Q: How can a small helical protein grip a site whose strands mix charged and greasy side chains, beside a loop displaying leucine and proline? The target is an (S)-ureidoglycine aminohydrolase cupin domain-containing protein from Micrococcales.

Target sequence: MTQMTTTAPQARVLRNVENASLAQLVLKPTAVNGTEPSDAVDNVATMDASKIDLGFWACSPGVFKTARTGVNEIILVLQGSGTLVSDQGERVDHSVGDLVLIPDGWSGFWEIHEHFKKHYVTVAV

Starting minibinder, 82 residues: MLTEEEIKEALQYIVRYFRDGDYRGQRKIKKLIKNYKENKEIYNELVEKLEKIIEEEKDAKKMQEKALKLLEEVAKKLGIKL

Backbone model:
């Protein structure tokens, strides 16, 4: 009789995750001239062998170039407002309480209008 | 211990952070700090130098250029094509 060690999946609670871990913002290397957007990220958990990452991100006002490659991103806006401007010129405004979906292959600029915070989930594709 | 493929992947994400603003590269830098093992000298030199560039350079374009040059030099030493 083989004694089985448990491999049953277990629920996890990540407590008090929205905290001061985002305290030190760093200038984004793709900042648009004349702006100084600075950000911090705290990836608080990973699920499914690195297919899902989740955490929090904060950014000061400014404009920077950004893209998503190999992931879909789901964002809940916790603070502030912004606009995603695709390479094709499509503009997607968002603010507190909004869900924002950024698909794999999206590329453009992110305009951060006021101090911004998001909860994010990225799913590898 | 990170495999060669995992190292290449991390470098690619870090390049994308500096070139394209993908914040996932910032996460990879933090992960390398936590997982420095058998290639400790290379990882420490890369991570330490990147942190200094980020902290000391107050011009985004200069920061980007210095970081990408460093990443290219490290990739060359490792025989990795970015």

A: It has to combine nonpolar packing with polar pairing. At the start, the binder's first and fourth helices meet target Pro29, its second helix lies across the strands around target Val41, and the turn at binder Asp20 and Gly21 hydrogen-bonds to target Thr66 and Ala67. All structures and outcomes here are computed, and none is confirmed by experiment.

Q: Should I expect Y17Q+R19Q to leave binding intact, or change it?

A: Expect a large change for the worse. Binder Tyr17 rests on target Pro29, while binder Arg19 only grazes target Thr30 and Lys65. The variant has no reliable placement. Losing the ring against proline may matter, but the two mutations can't be separated here.

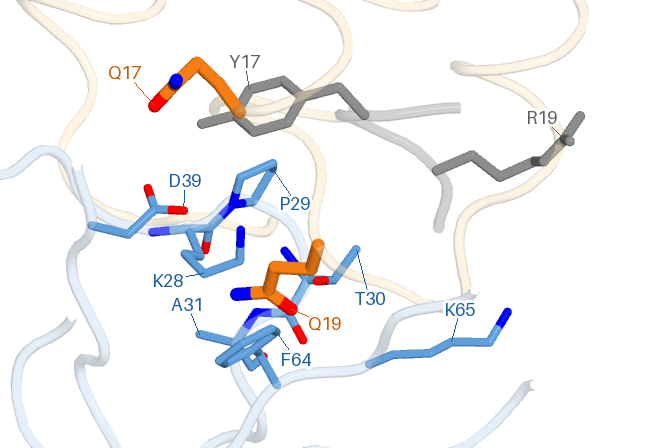
Y17Q+R19Q overlaid on the earlier pose near target Pro29, Thr30 and Lys65, with old side chains gray, new ones orange and target residues blue. In every panel, a dashed line is a polar contact in that particular model; a bond that most other predictions lack is treated as absent in the text.

Q: Tell me what A60P+Q64N does to affinity.

A: It lowers predicted affinity. In the binder's fourth helix, Ala60 fits against target Leu27, Pro29 and Ala31, and binder Gln64 also meets that proline. No dependable pose emerges afterward. Proline may distort the helix, or the shorter asparagine may fall out of reach.

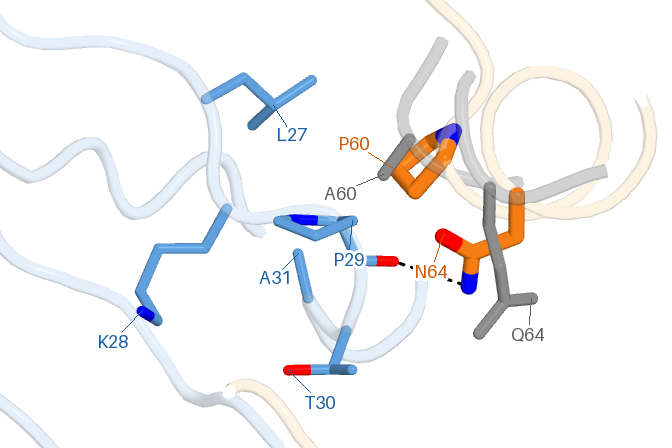
A60P+Q64N beside target Leu27, Pro29 and Ala31.

Q: What happens to binding in the Y17M variant?

A: It is predicted to go down, and the binder's position becomes uncertain. Methionine is hydrophobic but flexible, which suggests that target Pro29 prefers the flat aromatic face of binder Tyr17.

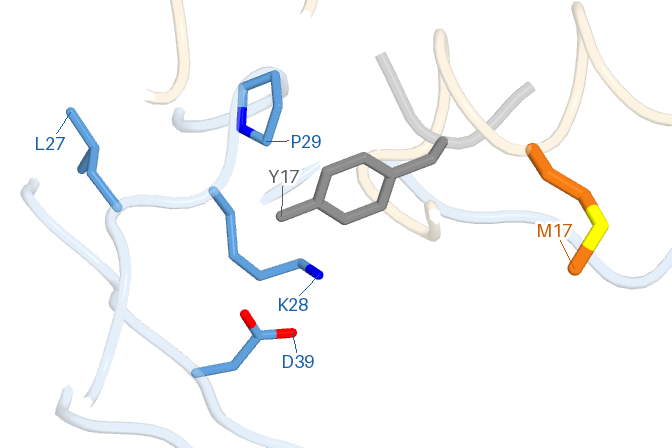
Y17M beside target Leu27, Lys28 and Pro29.

Q: What is the expected affinity change for Y23Q+K30E?

A: None to speak of, so the starting sequence remains the working design. Binder Tyr23 lies against target Val41, Trp57, Lys118 and Tyr120 and hydrogen-bonds to Glu73. Glutamine instead touches target Arg68 and pairs backbones with Ala67. Binder Glu30 loses the lysine's bond to the backbone of target Val41. Binder Asp22 gains bonds to target Thr69, while binder Asp20, Arg24 and Gln26 lose bonds to the target's backbone. The gains and losses may cancel.

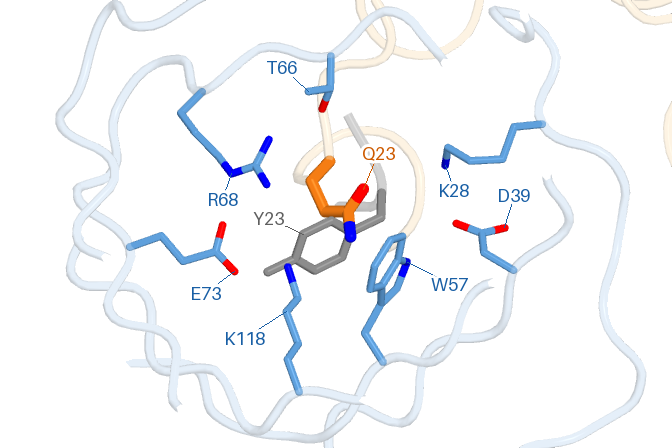
Y23Q among target Trp57, Arg68, Glu73 and Lys118.

Q: Is Y23W+A60I predicted to improve on the working design?

A: No, it is a step backward, with no trustworthy pose. Both mutations enlarge binder residues that already press on the target, Tyr23 on the strands and Ala60 on the loop, so crowding at either is plausible.

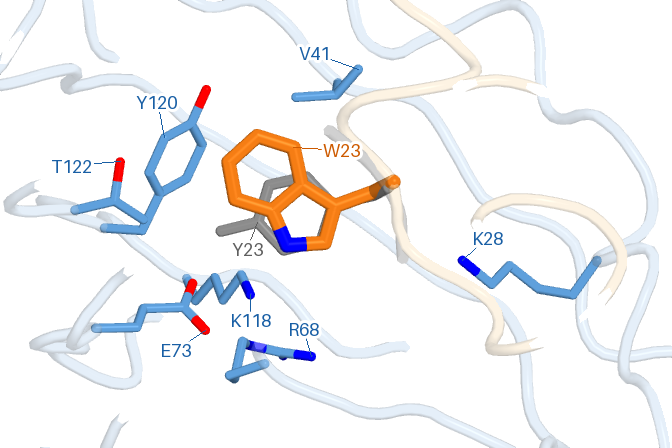
Y23W among target Val41, Glu73, Lys118 and Tyr120.

Q: Evaluate the effect of Q26N on affinity.

A: Predicted affinity increases, and Q26N enters the working design. In the second helix, binder Gln26 hydrogen-bonds to target Asp39 and the backbone of Val41. Asparagine, one carbon shorter, keeps only the packing against that valine, and binder Tyr23 stops packing against target Glu73, though their hydrogen bond survives. These contacts don't explain the gain.

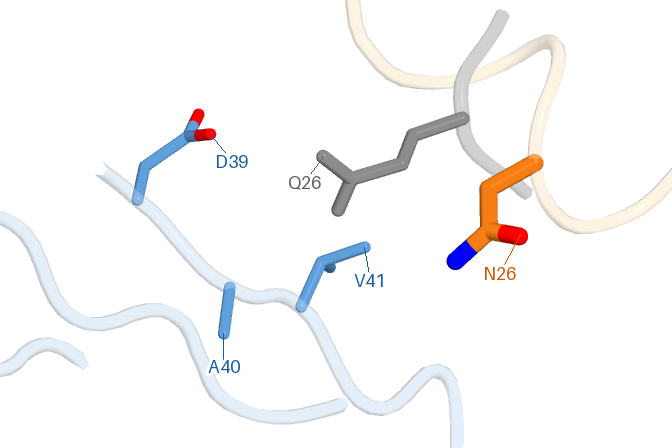
Q26N beside target Asp39, Ala40 and Val41.

Q: Should I expect Y43K to preserve binding, or alter it?

A: Expect it to get much worse. Binder Tyr43 sits in a loop with no lasting target contact, yet the variant can't be placed reliably. The interface offers no explanation, though an effect on the binder's own fold is possible.

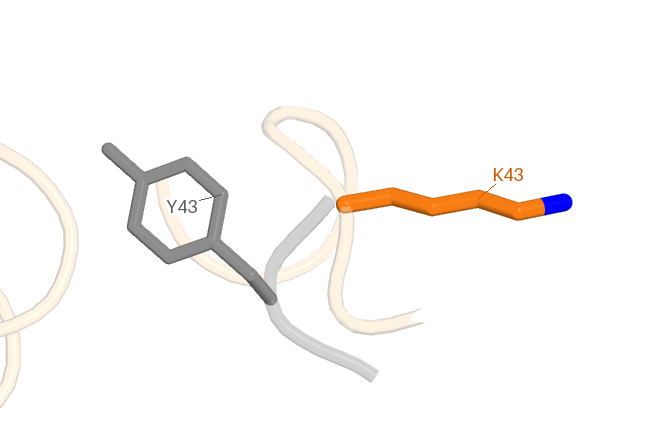
Y43K overlaid on the earlier pose, with no target residue near enough to draw.

Q: What does A60P+M63A do to affinity?

A: It lowers it sharply in the prediction, leaving no settled pose. Binder Ala60 and Met63 both cover target Leu27 and Pro29. Trimming methionine removes nonpolar surface and proline constrains the backbone, so either could spoil the fit.

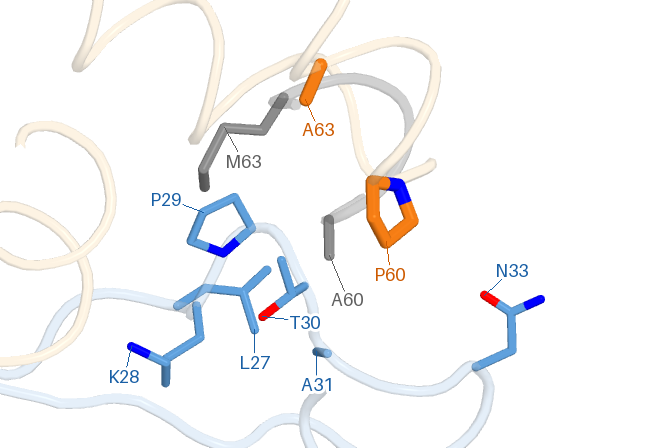
A60P+M63A overlaid on the earlier pose near target Leu27 and Pro29.

Q: What happens to binding with D22M?

A: Modelled binding falls steeply, and the placement is uncertain. Binder Asp22 only brushes target Ala67 and Thr69, but it comes just before the second helix. Aspartate often caps a helix there, so methionine may unsettle the turn.

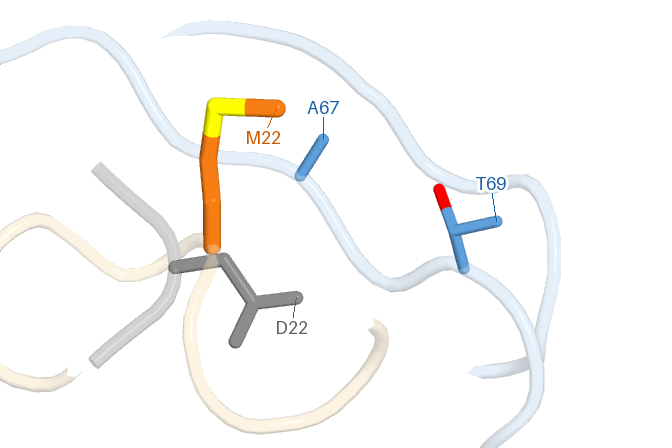
D22M beside target Ala67 and Thr69.

Q: What affinity change is expected for D20T?

A: A large decrease, without a credible pose. In the working design, binder Asp20 pairs backbones with target Ala67. Threonine has the same backbone atoms, but its branched side chain may disfavor the geometry needed at the end of the first helix.

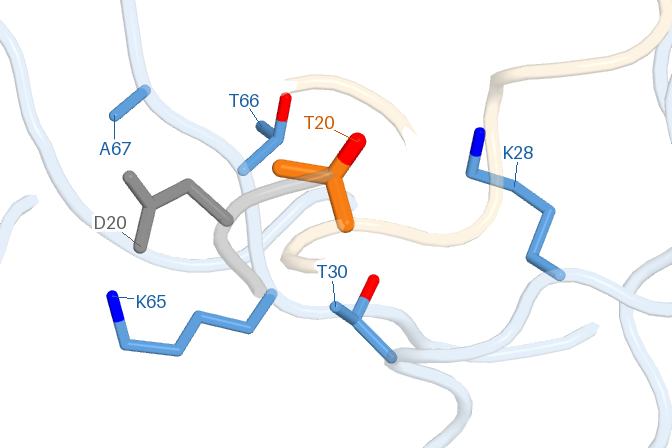
D20T overlaid on the earlier pose near target Lys65, Thr66 and Ala67.

Q: Is R19H+D20S predicted to be an improvement?

A: No, it is a long step backward, and the new contacts are unclear. Binder Arg19 hardly reaches target Thr30, whereas binder Asp20 bonds to the target's backbone. Losing a negative charge near target Lys65 could hurt, though histidine may share the blame.

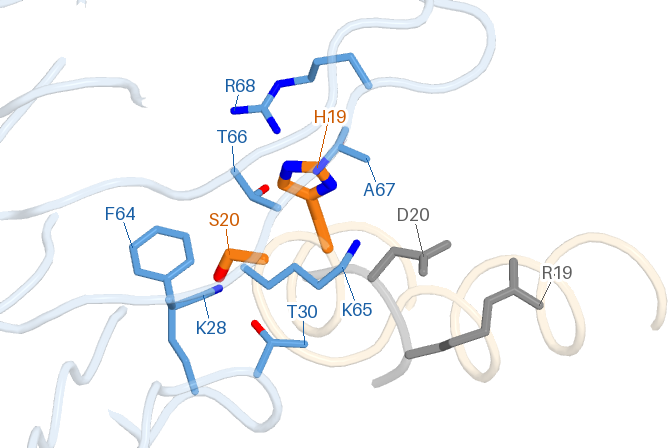
R19H+D20S overlaid on the earlier pose near target Thr30, Lys65 and Ala67.

Q: Evaluate Y17M+A60W for its effect on affinity.

A: Computed affinity decreases greatly, and no convincing arrangement appears. Binder Tyr17 and Ala60 both touch target Pro29. The variant removes one ring from that patch and adds a bigger one where there may be little room.

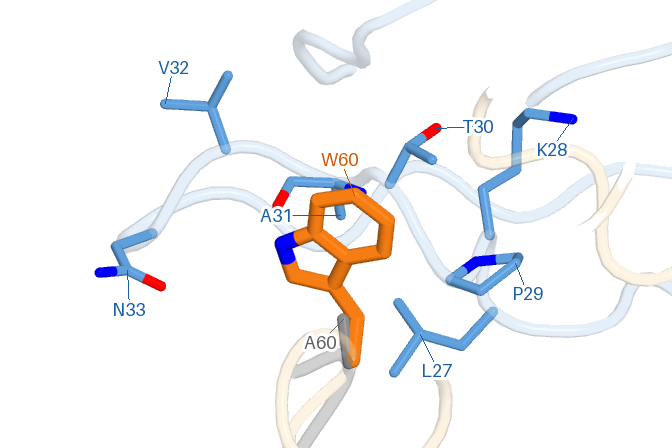
A60W overlaid on the earlier pose near target Leu27, Pro29 and Ala31.

Q: Should I expect F18L+R24Y to change binding?

A: Yes, the prediction is much worse, with no secure pose. Binder Phe18 lies against target Pro29, and binder Arg24 against target Val71. Leucine lacks the aromatic face, and tyrosine replaces a flexible, charged chain with a rigid ring. Either might be responsible.

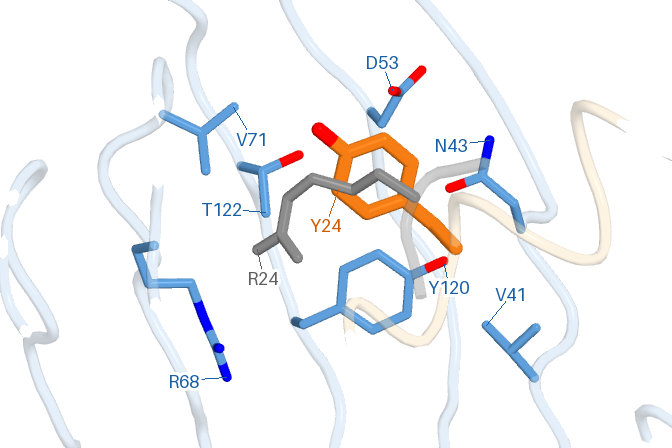
R24Y near target Arg68, Val71 and Thr122.

Q: Tell me what A60P alone does to affinity.

A: It lowers modelled affinity. Binder Pro60 keeps alanine's contacts with target Leu27 and Pro29 and adds Ala31, so lost packing isn't the explanation. The cost may lie in proline's constraint on the fourth helix.

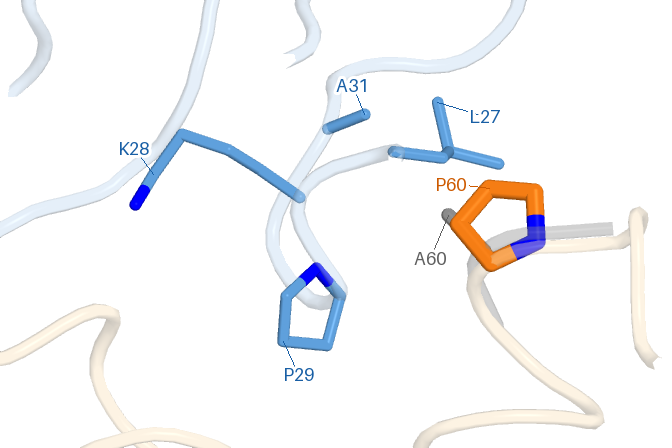
A60P beside target Leu27, Pro29 and Ala31.

Q: What happens to binding in the D22K+N26E variant?

A: It is predicted to drop a long way, with the pose unresolved. Binder position 22, beside target Ala67 and Thr69, reverses its charge, while position 26, against target Val41, becomes longer and acidic. A disturbed turn or repulsion from target Asp39 could contribute.

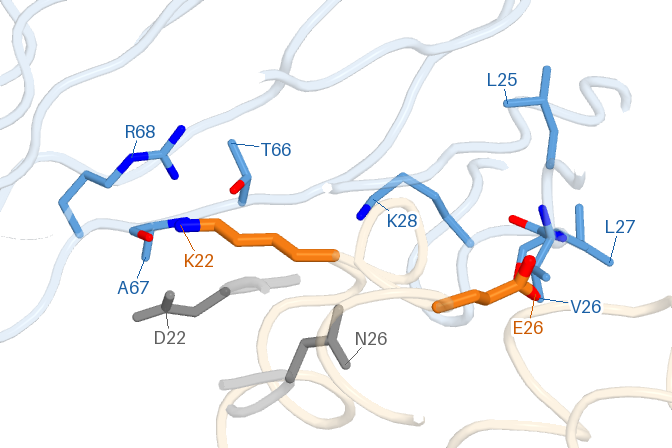
D22K+N26E overlaid on the earlier pose, with target Lys28, Ala67 and Arg68.

Q: What is the expected affinity change for G21A+A60P?

A: A large decrease, with no reliable pose. Binder Gly21 bonds through its backbone to target Thr66, and binder Ala60 meets the target's proline loop. A60P alone costs less, which suggests that the turn needs backbone angles that glycine adopts more easily than alanine.

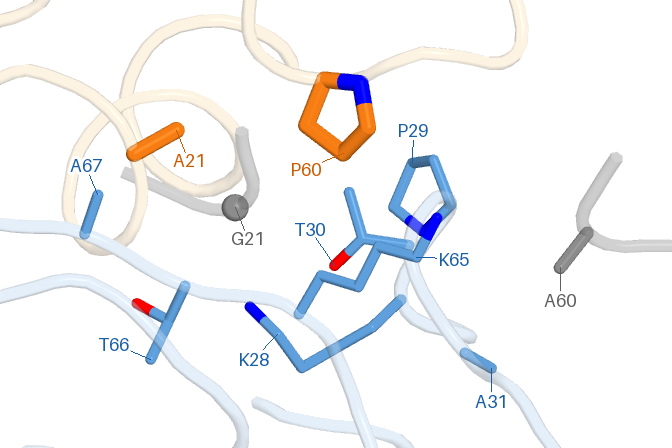
G21A+A60P with target Pro29, Thr66 and Ala67.

Q: Is Y17H+D20L predicted to beat the working design?

A: No, it falls far behind, and the binder sits differently. Binder residue 17 moves from target Pro29 to Val41. Binder Leu20 trades the backbone bond with target Ala67 for one to Arg68, and leans on target Arg68 and Thr122. These new contacts apparently don't replace the original anchors.

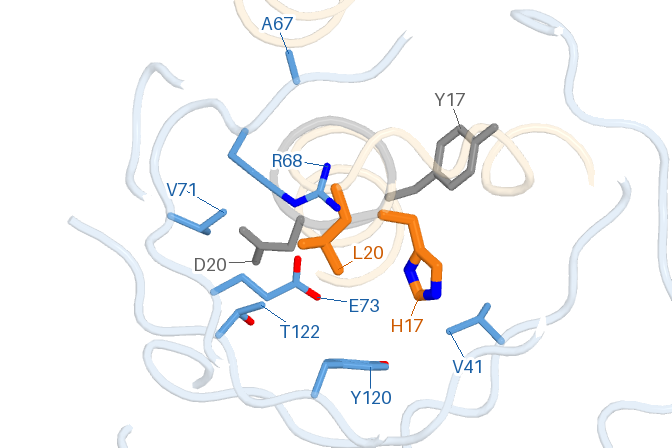
Y17H+D20L with the old binder overlaid on the new pose, near target Val41, Arg68 and Thr122.

Q: Evaluate the effect of Y23D+Y43K on affinity.

A: Predicted affinity increases greatly, and both mutations join the working design. Binder Asp23 gives up tyrosine's packing across the strands and its bonds to target Glu73 and Lys118. It pairs backbones with target Ala67 and lies against Arg68, despite the like charge of target Glu73 nearby. Binder Asn26 gains a bond to target Asp39, and binder Arg27 reaches target Val41 and Tyr120, so a smaller residue may let the second helix seat better.

Binder Lys43 makes no lasting contact. Since Y43K alone is harmful, Y23D makes the difference, though its effect without Lys43 is unknown.

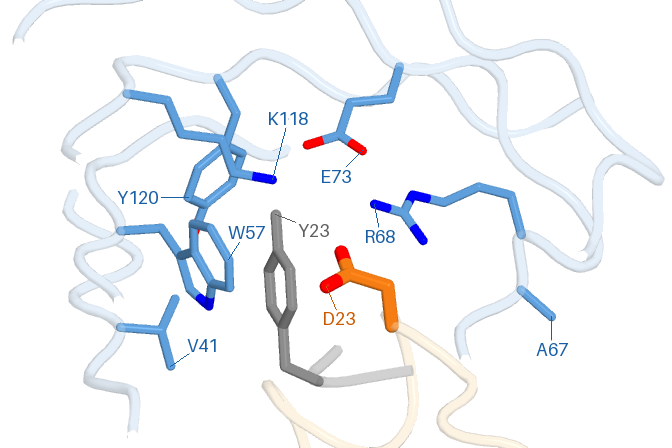
Y23D among target Ala67, Arg68, Glu73 and Tyr120.

Q: Should I expect Y36F+E51L to leave binding intact, or change it?

A: Expect a change for the better, and both are kept. Neither binder position, 36 in the second helix or 51 in the third, steadily touches the target before or after. Elsewhere, binder Arg27 gains packing against target Asp53, and binder Lys30 against target Asp39, while nearing the positive target Lys28. Binder Ile54 leaves target Val26. The more hydrophobic residues may adjust how the helices pack together, but neither can be credited alone.

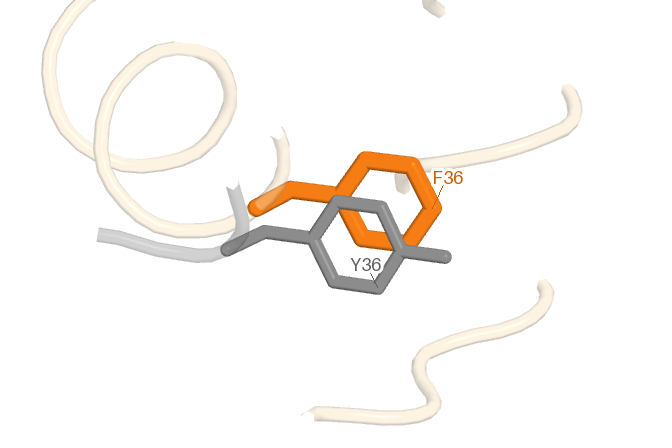
Y36F, with no target residue near enough to draw.

Q: Which design comes out best overall?

A: The one carrying Y23D+Q26N+Y36F+Y43K+E51L. It is predicted to bind far better than the start, with a confidently modelled interface.

Final sequence: MLTEEEIKEALQYIVRYFRDGDDRGNRKIKKLIKNFKENKEIKNELVEKLLKIIEEEKDAKKMQEKALKLLEEVAKKLGIKL

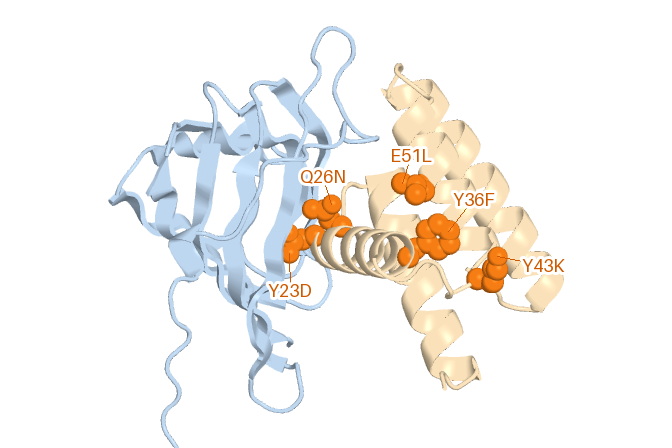
The whole final complex, with the target pale blue, the binder pale orange and side chains that differ from the start as orange spheres.

Q: What does this target want from a binder?

A: The predictions favor three connected patches. Around target Leu27 and Pro29, they favor aromatic binder residues at 17 and 18 and a small Ala60, alongside Met63 and Gln64.

Along target Lys65 to Thr69, they favor a compact, acidic binder turn of Asp20, Gly21, Asp22 and Asp23. Its backbone pairs with the target's strand, while binder Asp20 forms a salt bridge with target Lys65 and binder Asp22 hydrogen-bonds to target Thr69.

Across the strands, they favor a short amide at binder 26, bonding to target Asp39, among long basic side chains. Binder Arg24 covers target Val71, and binder Arg27 and Lys30 lie over target Val41 while forming salt bridges with target Asp53 and Asp39, respectively.

They disfavor proline at binder 60, methionine at 17 and the replacements tried at 20 through 22. Bulky residues at 60 also fare poorly, though they appear only alongside other mutations. Positions away from the interface matter too, and the same mutation there can belong to a much worse or a much better design, so each is best judged in its combination.